# Side-chain changes in a minibinder against a DNA-binding protein

Target, a DNA-binding protein: MRMAESKRVQRLLRVFIALDEHPIIGLSNKDLSVGLGLTPSQVSRDIDDLVASGLVIKLENGNYAYGIKTLQIAERFRQQHERLQSKIAEIGKRVDVD

Starting minibinder: NKRERRKEYRAERKELQQEYADLAEEQDELAEELDETMAEIKEAAGSGDEEAVEELSEEAANLVLEQFVTNIQMLQVLQQELDVLEEMERDLQ

Here is the predicted structure of the unmutated complex.
């Protein structure tokens, strides 16, 4: 039971990672199934789960790409990283003088 | 003695800055390894090597998890450096 769930999750993650190859024009079901050694049905099921979560979207050209939620998560991390570095620089200039 | 405490704060910051640099280098290495692993998956799939695809897929999943953990550790180190600076400001200013 746990092993089957782990393999299913790992398969879904492979599909998700693969979309990085063409993040703008996306990948088709065929691109994903051929590239990952999965059946079209396996890709379709994984993509459906990813689309339902908002992590992937279907583009107007019929391909799949990263969705808004994925981009928002990445942007929030980038913003926190930038905020901390800015605060460190600001306070450092005030307190760490030679 | 403020001179001694200032020196101690600077040493702590330097250690944290080095820790951040080490994590950033690890992040670059993980990204390269993931790219290589994904390329290997594509080759194995093209050859019909189902066992290799499965093994490499587990590796890819582990690499993504490591990237996530490393990113979190980098933010934690930055927060620690910020904490040191804020303490330094309160103590020495």
């Amino acid at each position: 039971m746990r092993m089957a769930e782990s393999k299913r999750v790992q398969r879904l993650l492979r599909v998700f990672i693969a979309l990085d190859e063409h993040p703008i024009i996306g990948l088709s079901n065929k691109d994903l199934s051929v590239g990952l050694g999965l059946t079209p049905s396996q890709v379709s099921r994984d993509i459906d789960d990813l689309v339902a979560s908002g992590l992937v979207i279907k583009l107007e050209n019929g391909n799949y790409a990263y969705g808004i939620k994925t981009l928002q998560i990445a942007e929030r991390f980038r913003q926190q990283h930038e905020r901390l570095q800015s605060k460190i620089a600001e306070i450092g200039k005030r307190v760490d003088v030679d | 003695n403020k001179r001694e405490r200032r020196k101690e704060y600077r040493a702590e910051r330097k250690e944290l800055q080095q820790e951040y640099a080490d994590l950033a280098e690890e992040q670059d290495e993980l990204a390269e390894e993931l790219d290589e692993t994904m390329a290997e998956i594509k080759e194995a799939a093209g050859s019909g090597d189902e066992e290799a695809v499965e093994e490499l897929s587990e590796e890819a999943a582990n690499l993504v998890l490591e990237q996530f953990v490393t990113n979190i550790q980098m933010l934690q180190v930055l927060q620690q450096e910020l904490d040191v600076l804020e303490e330094m400001e309160r103590d020495l200013q």

All structures and binding outcomes described here were computed, not measured.

## Round 1: Arg10 to Glu

Changing Arg10 to Glu in the binder's first helix left predicted binding unchanged. The arginine had formed salt bridges with target Asp96 and Asp98 and a hydrogen bond to the backbone of target Val97, whereas glutamate found no stable partner. The contacts did not explain why these losses were tolerated. The starting design remained the parent, the best design so far and the basis for the next change.

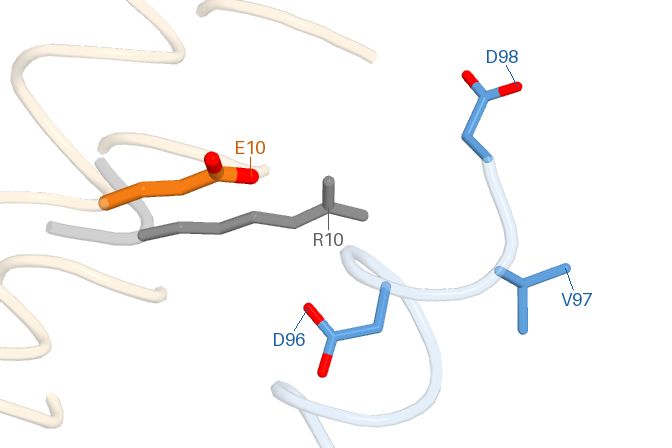
Binder Arg10 to Glu near target Asp96, Val97 and Asp98, with the old side chain in gray, the new one in orange and target residues in blue. Each close-up shows one of several predicted models, with close polar atoms joined by dashes; the description keeps to bonds found in a majority of the models.

## Round 2: Glu86 to Tyr

With Glu86 changed to Tyr in the second helix, the binder ranked level with the parent. Glutamate had only grazed target Ile91, and the tyrosine ring lay against it. This added nonpolar contact brought no evident benefit, and the change was not kept.

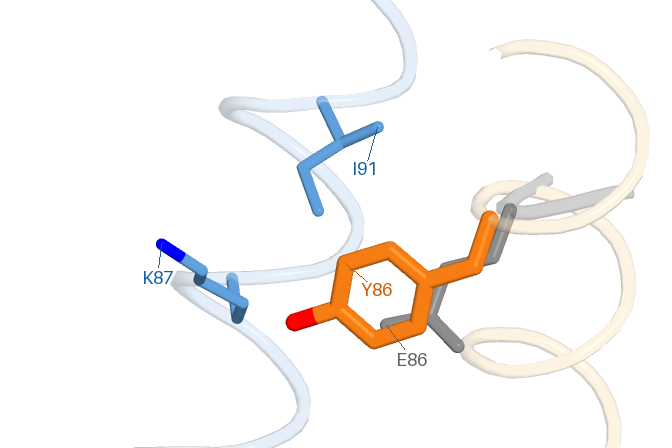
Binder Glu86 to Tyr beside target Lys87 and Ile91.

## Round 3: Met38 to Ile and Ser57 to Glu

Met38 to Ile in the first helix and Ser57 to Glu in the second were together disfavored by the calculation. Methionine had rested against target Ile17 and Ala18, but the shorter, branched isoleucine scarcely reached Ile17. At binder position 57, a hydrogen bond to target Arg14 became a salt bridge. The cost could have come from poorer nonpolar packing, a larger side chain beside Arg14, or both. The pair was discarded.

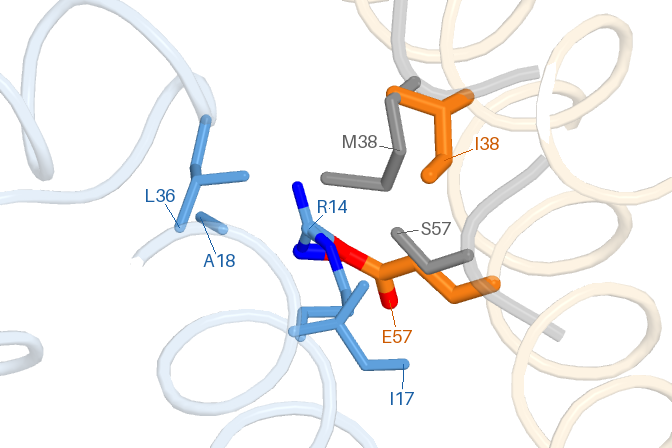
Binder Met38 to Ile and Ser57 to Glu, with target Arg14, Ile17, Ala18 and Leu36.

## Round 4: Arg6 to His

Arg6 to His, near the start of the first helix, made no appreciable difference to the ranking. Histidine lost the arginine's hydrogen bond to the backbone of target Val95. Binder Arg10 gained a bond to that same backbone, which may have compensated. The parent was retained.

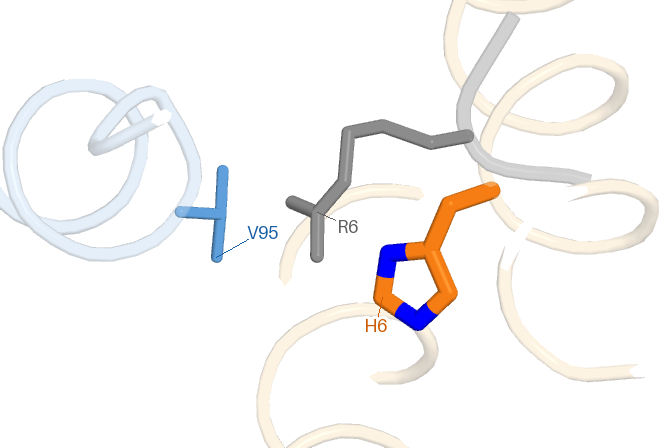
Binder Arg6 to His near target Val95.

## Round 5: Ala61 to Val and Met74 to Thr

Two changes in the second helix, Ala61 to Val and Met74 to Thr, improved predicted binding. Alanine had made only slight contact with target Gln10 and Leu13, and the larger valine fitted against both. Binder position 74 stayed at the fringe of target His81, while binder Lys42 gained contact with target Gly35. Better filling by valine was the likeliest explanation, although neither change was tested alone. Both passed into the new parent.

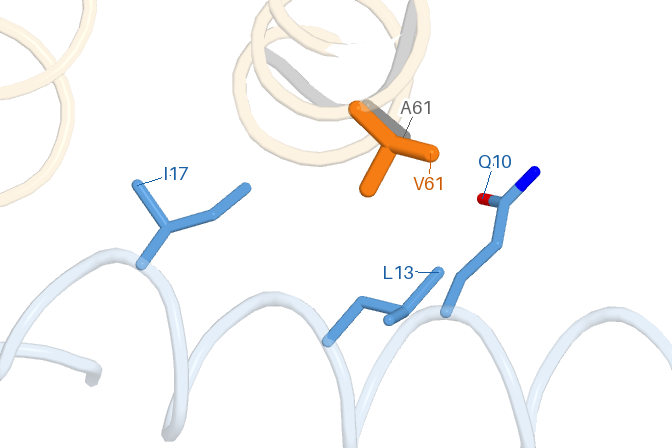
Binder Ala61 to Val, with target Gln10, Leu13 and Ile17.

## Round 6: Ser57 to Gly

The binder carrying Ser57 to Gly ranked better and became the parent. Serine had lain against target Arg14 and hydrogen-bonded to it, whereas glycine only brushed target Gln10 and Arg14. Glycine usually destabilizes a helix, and no new contact accounted for the gain. Removing the side chain may have let the second helix sit more comfortably against the target.

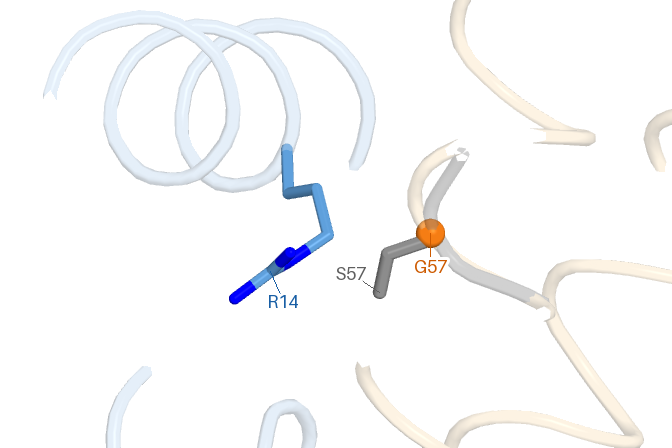
Binder Ser57 to Gly beside target Arg14.

## Round 7: Gln27 to Leu and Glu87 to Ala

Gln27 to Leu in the first helix, combined with Glu87 to Ala in the second, was neutral in the calculation. Neither position engaged the target consistently before or after, which probably explained the result. Neither change was carried forward.

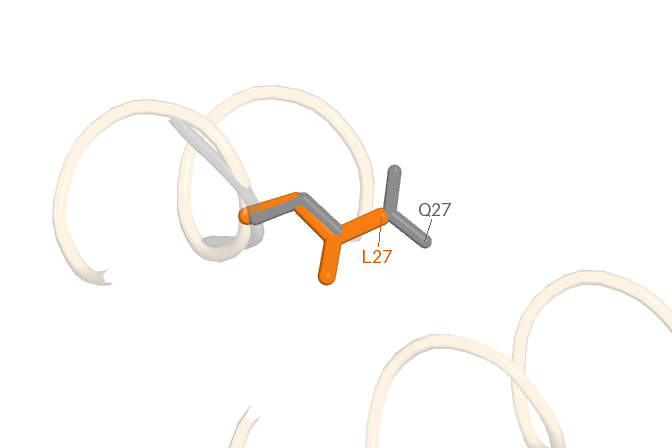
Binder Gln27 to Leu, with no target residue near enough to show.

## Round 8: Arg13 to Lys

After Arg13 was changed to Lys in the first helix, predicted binding was unchanged. Lysine preserved the positive charge and the salt bridge to target Asp96, so either basic residue appeared adequate. The parent kept its arginine.

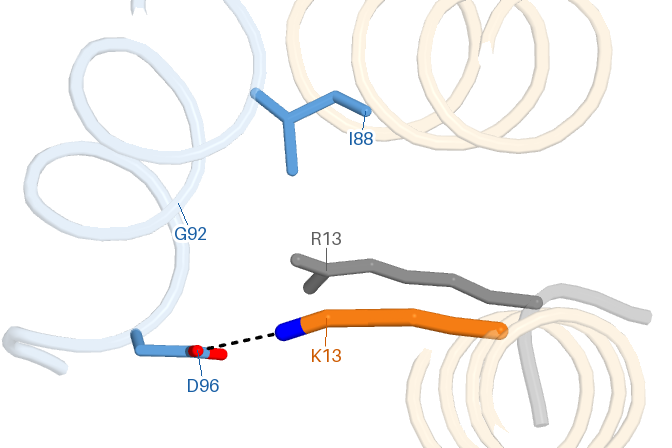
Binder Arg13 to Lys, with target Ile88, Gly92 and Asp96.

## Round 9: Glu86 to Gln

Glu86 to Gln was neither favored nor disfavored. The glutamate had sat at the margin of target Lys87 and Ile91, and its uncharged counterpart merely skimmed Ile91. The negative charge seemed to contribute little here, and the parent stood.

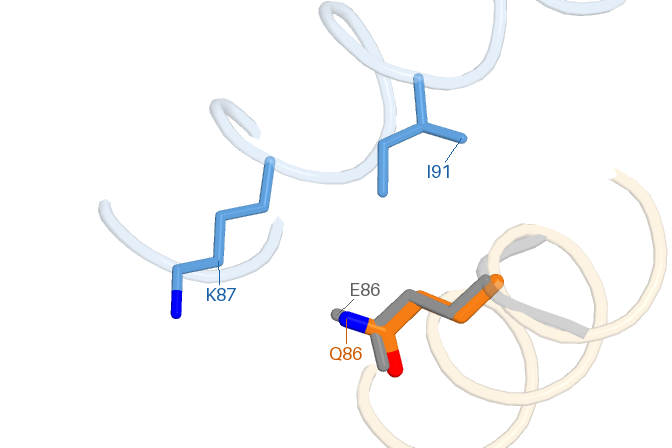
Binder Glu86 to Gln near target Lys87 and Ile91.

## Round 10: Glu86 to Trp

Changing Glu86 to Trp also left the ranking about where it was. Despite its size, tryptophan made no lasting contact with the target, and it was not adopted. Taken with the tyrosine and glutamine results, this suggested a peripheral position with little preference for size or charge.

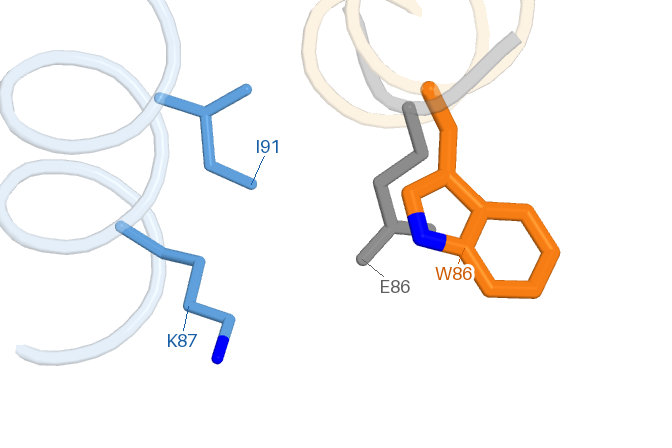
Binder Glu86 to Trp, shown with target Lys87 and Ile91.

## Round 11: Val64 to Phe

Val64 to Phe, in the second helix, was favored by the calculation. Valine had contacted target Ile17, and phenylalanine held that contact while extending to target Phe16. Fuller coverage of this hydrophobic patch plausibly produced the gain.

Other contacts shifted too. Binder Leu34 settled against target Ile17, and binder Glu54 moved its salt bridge from target Lys7 to Arg14. Binder Ala45 lost contact with target Leu36, and binder Asp35 came near the like-charged target Asp20. The Phe64 design became the parent.

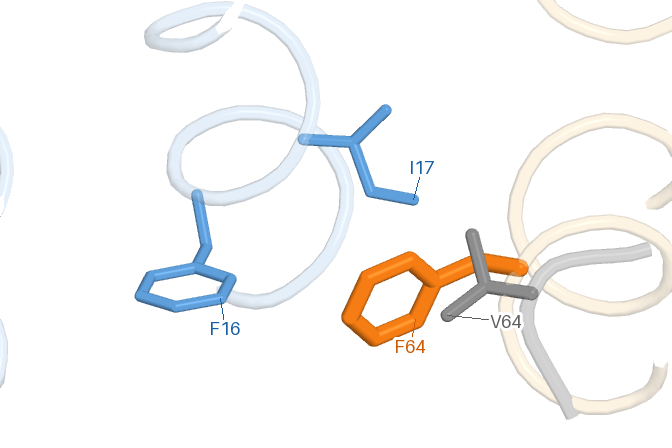
Binder Val64 to Phe beside target Phe16 and Ile17.

## Round 12: Ile41 to Leu

The first-helix change Ile41 to Leu had no clear effect on predicted binding. Isoleucine had leaned on target Leu36, while leucine made only glancing contact with target Gly35 and Leu36. Binder Lys42 also lost its contact with Gly35. Looser packing here was apparently tolerable, but the parent was not replaced.

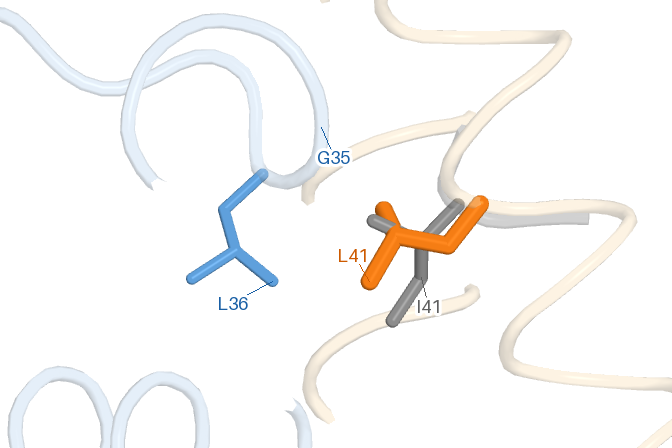
Binder Ile41 to Leu near target Gly35 and Leu36.

## Round 13: Ile72 to Trp

Ile72 to Trp, in the second helix, ranked alongside the parent. Isoleucine had lain just within reach of target Phe77. Tryptophan did not pair with that ring or settle elsewhere on the target, and the change was dropped.

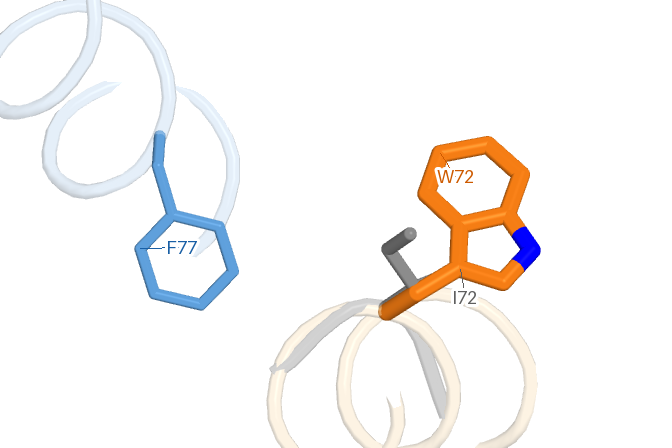
Binder Ile72 to Trp, with target Phe77.

## Round 14: Gly57 to Asp

When Gly57 was changed to Asp, predicted binding was sharply reduced. Where glycine had hardly touched the target, aspartate pressed against target Arg14 and formed a salt bridge with it. However, binder Glu54 lost its own bridge to Arg14, and binder Val61 lost its packing against target Gln10.

Crowding was a reasonable inference: glycine had outranked serine, and the pair of changes that included glutamate had ranked worse. Space at this position seemed to matter more than complementary charge. The parent kept Gly57.

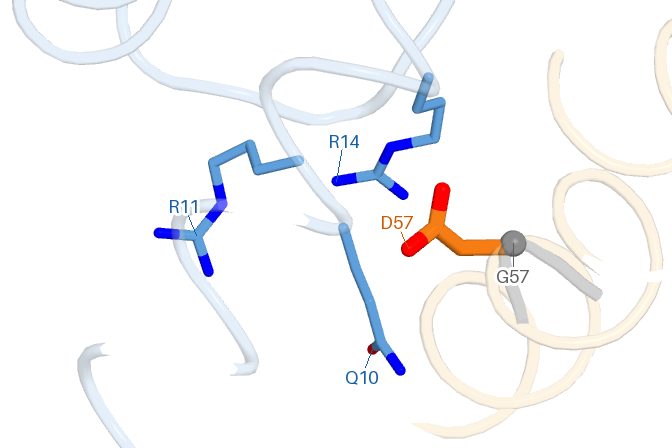
Binder Gly57 to Asp, with target Gln10, Arg11 and Arg14.

## Round 15: Met88 to Lys and Glu89 to Trp

Met88 to Lys and Glu89 to Trp, near the end of the second helix, together left predicted binding unchanged. Lysine maintained the contact with target Val95. Tryptophan gave up the glutamate's salt bridge to target Arg94 but lay against both Arg94 and Val95. Binder Tyr9 and Leu92 gained contact with Val95, while binder Arg6 lost its hydrogen bond and binder Arg10 its bridge to target Asp96. Gains and losses may have cancelled, and neither change was kept.

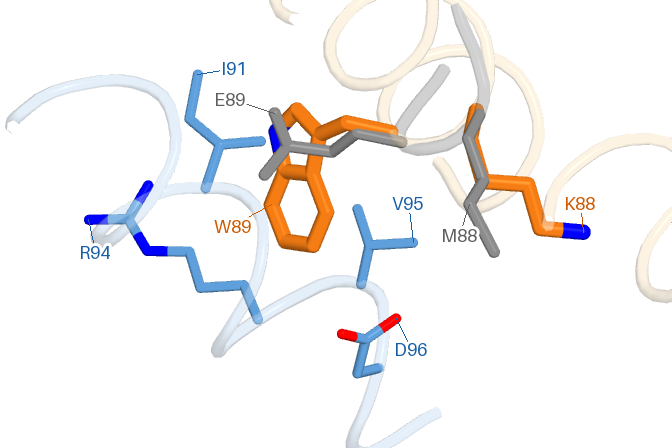
Binder Met88 to Lys and Glu89 to Trp, with target Ile91, Arg94, Val95 and Asp96.

## Round 16: Arg6 to Tyr

Arg6 to Tyr ranked about the same as the parent and was set aside. The hydrogen bond to the backbone of target Val95 gave way to faint contact with target Val95 and Asp96. As with histidine at this position, the bond appeared dispensable.

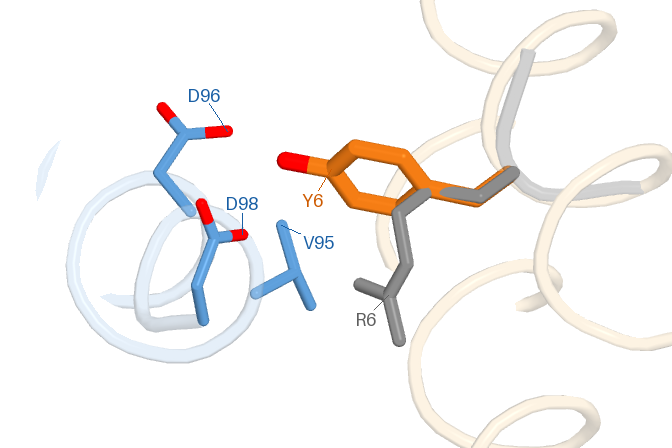
Binder Arg6 to Tyr near target Val95, Asp96 and Asp98.

## Round 17: Leu82 to Ala

Shortening Leu82 to Ala in the second helix did not noticeably move the ranking. Leucine had contacted target Lys87 and Ile88, and alanine retained only Lys87. Binder Glu86 gained a salt bridge to that lysine, possibly offsetting the lost packing. Leucine stayed in the parent.

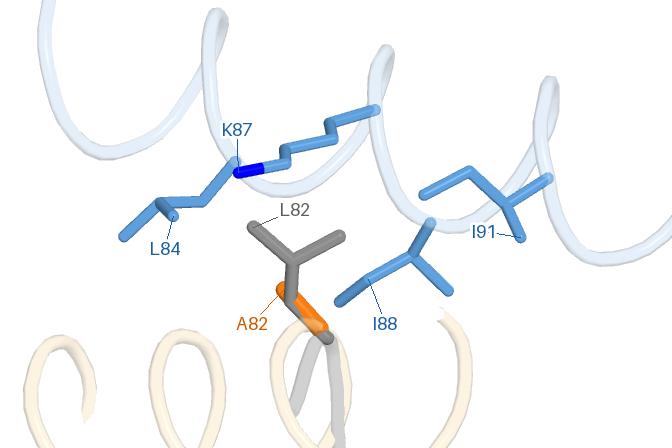
Binder Leu82 to Ala, with target Leu84, Lys87, Ile88 and Ile91.

## Round 18: Leu82 to Phe

Enlarging Leu82 to Phe was likewise neutral in the calculation. The ring added target Ile91 to the existing contacts with target Lys87 and Ile88, while binder Arg6 lost its backbone hydrogen bond to the target. Position 82 thus accepted both small and large nonpolar residues, and the parent was retained.

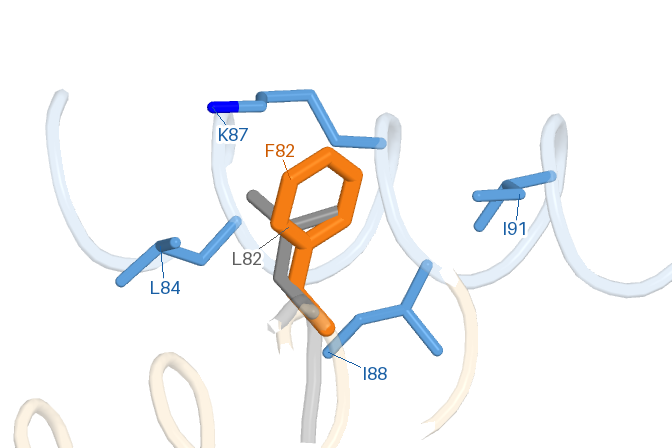
Binder Leu82 to Phe, with target Leu84, Lys87, Ile88 and Ile91.

## Round 19: Leu85 to Ile

With Leu85 changed to Ile in the second helix, predicted binding stayed about the same. Both isomers nestled against target Ile88, Ile91 and Gly92, suggesting that the location of the branch mattered little. The change was not adopted.

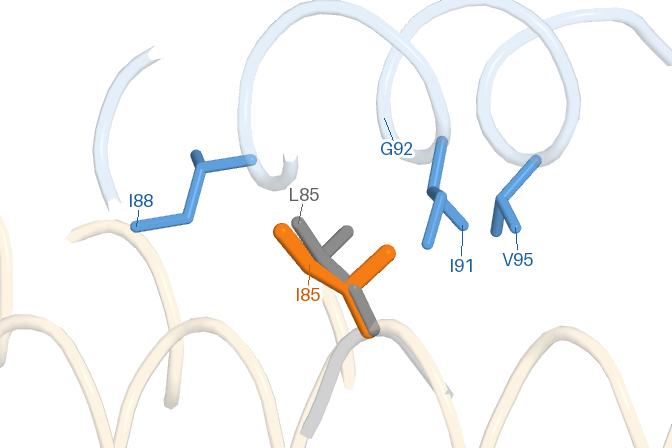
Binder Leu85 to Ile beside target Ile88, Ile91, Gly92 and Val95.

## The final design

The best design overall was the parent established in round 11, which carried Ser57 to Gly, Ala61 to Val, Val64 to Phe and Met74 to Thr. It ranked far better than the starting design, and its interface was predicted with confidence.

Final sequence: NKRERRKEYRAERKELQQEYADLAEEQDELAEELDETMAEIKEAAGSGDEEAVEELGEEAVNLFLEQFVTNIQTLQVLQQELDVLEEMERDLQ

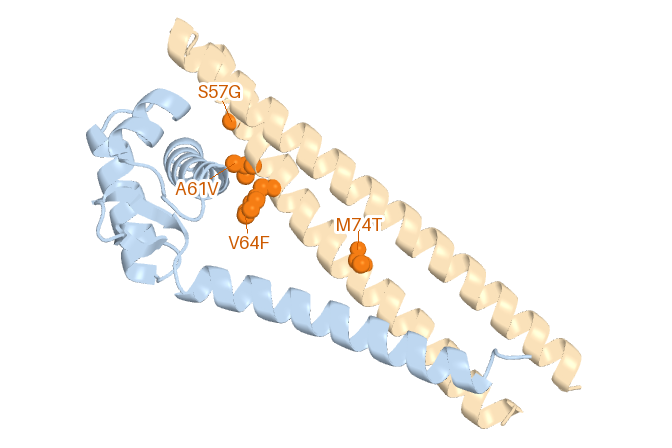
The whole final complex, with the target in pale blue, the binder in pale orange and side chains that differ from the start as orange spheres.

## What the predictions favored

Every improvement involved the stretch of the binder's second helix that faced target Gln10 to Ile17. There the predictions favored glycine at position 57 beside target Arg14, and phenylalanine at 64 across target Phe16 and Ile17. Valine at 61, against target Gln10 and Leu13, was probably favored too, although its effect was not separated from that of binder Thr74. Binder Leu34 and Met38 added nonpolar cover around target Ile17, and binder Lys42 and Glu54 formed salt bridges with target Glu21 and Arg14, respectively.

The rest of the modelled interface ran mainly along target Phe77 to Val95, which was met by binder Tyr20, Asn71 and a nonpolar row of Leu75, Leu78, Leu82, Leu85 and Met88. Positions 82 and 85 accepted other nonpolar residues, while 20, 71, 75 and 78 were never varied. Added bulk at 72, 82 or 86 brought no predicted gain, and the polar contacts of binder Arg6 and Arg10 were individually dispensable.

The clearest thing to avoid was aspartate at binder position 57, even though it formed a salt bridge. Glutamate there, combined with isoleucine in place of Met38, was also disfavored. Overall, the predictions favored leaving room beside target Arg14 and covering the neighboring hydrophobic surface with nonpolar side chains large enough to reach it.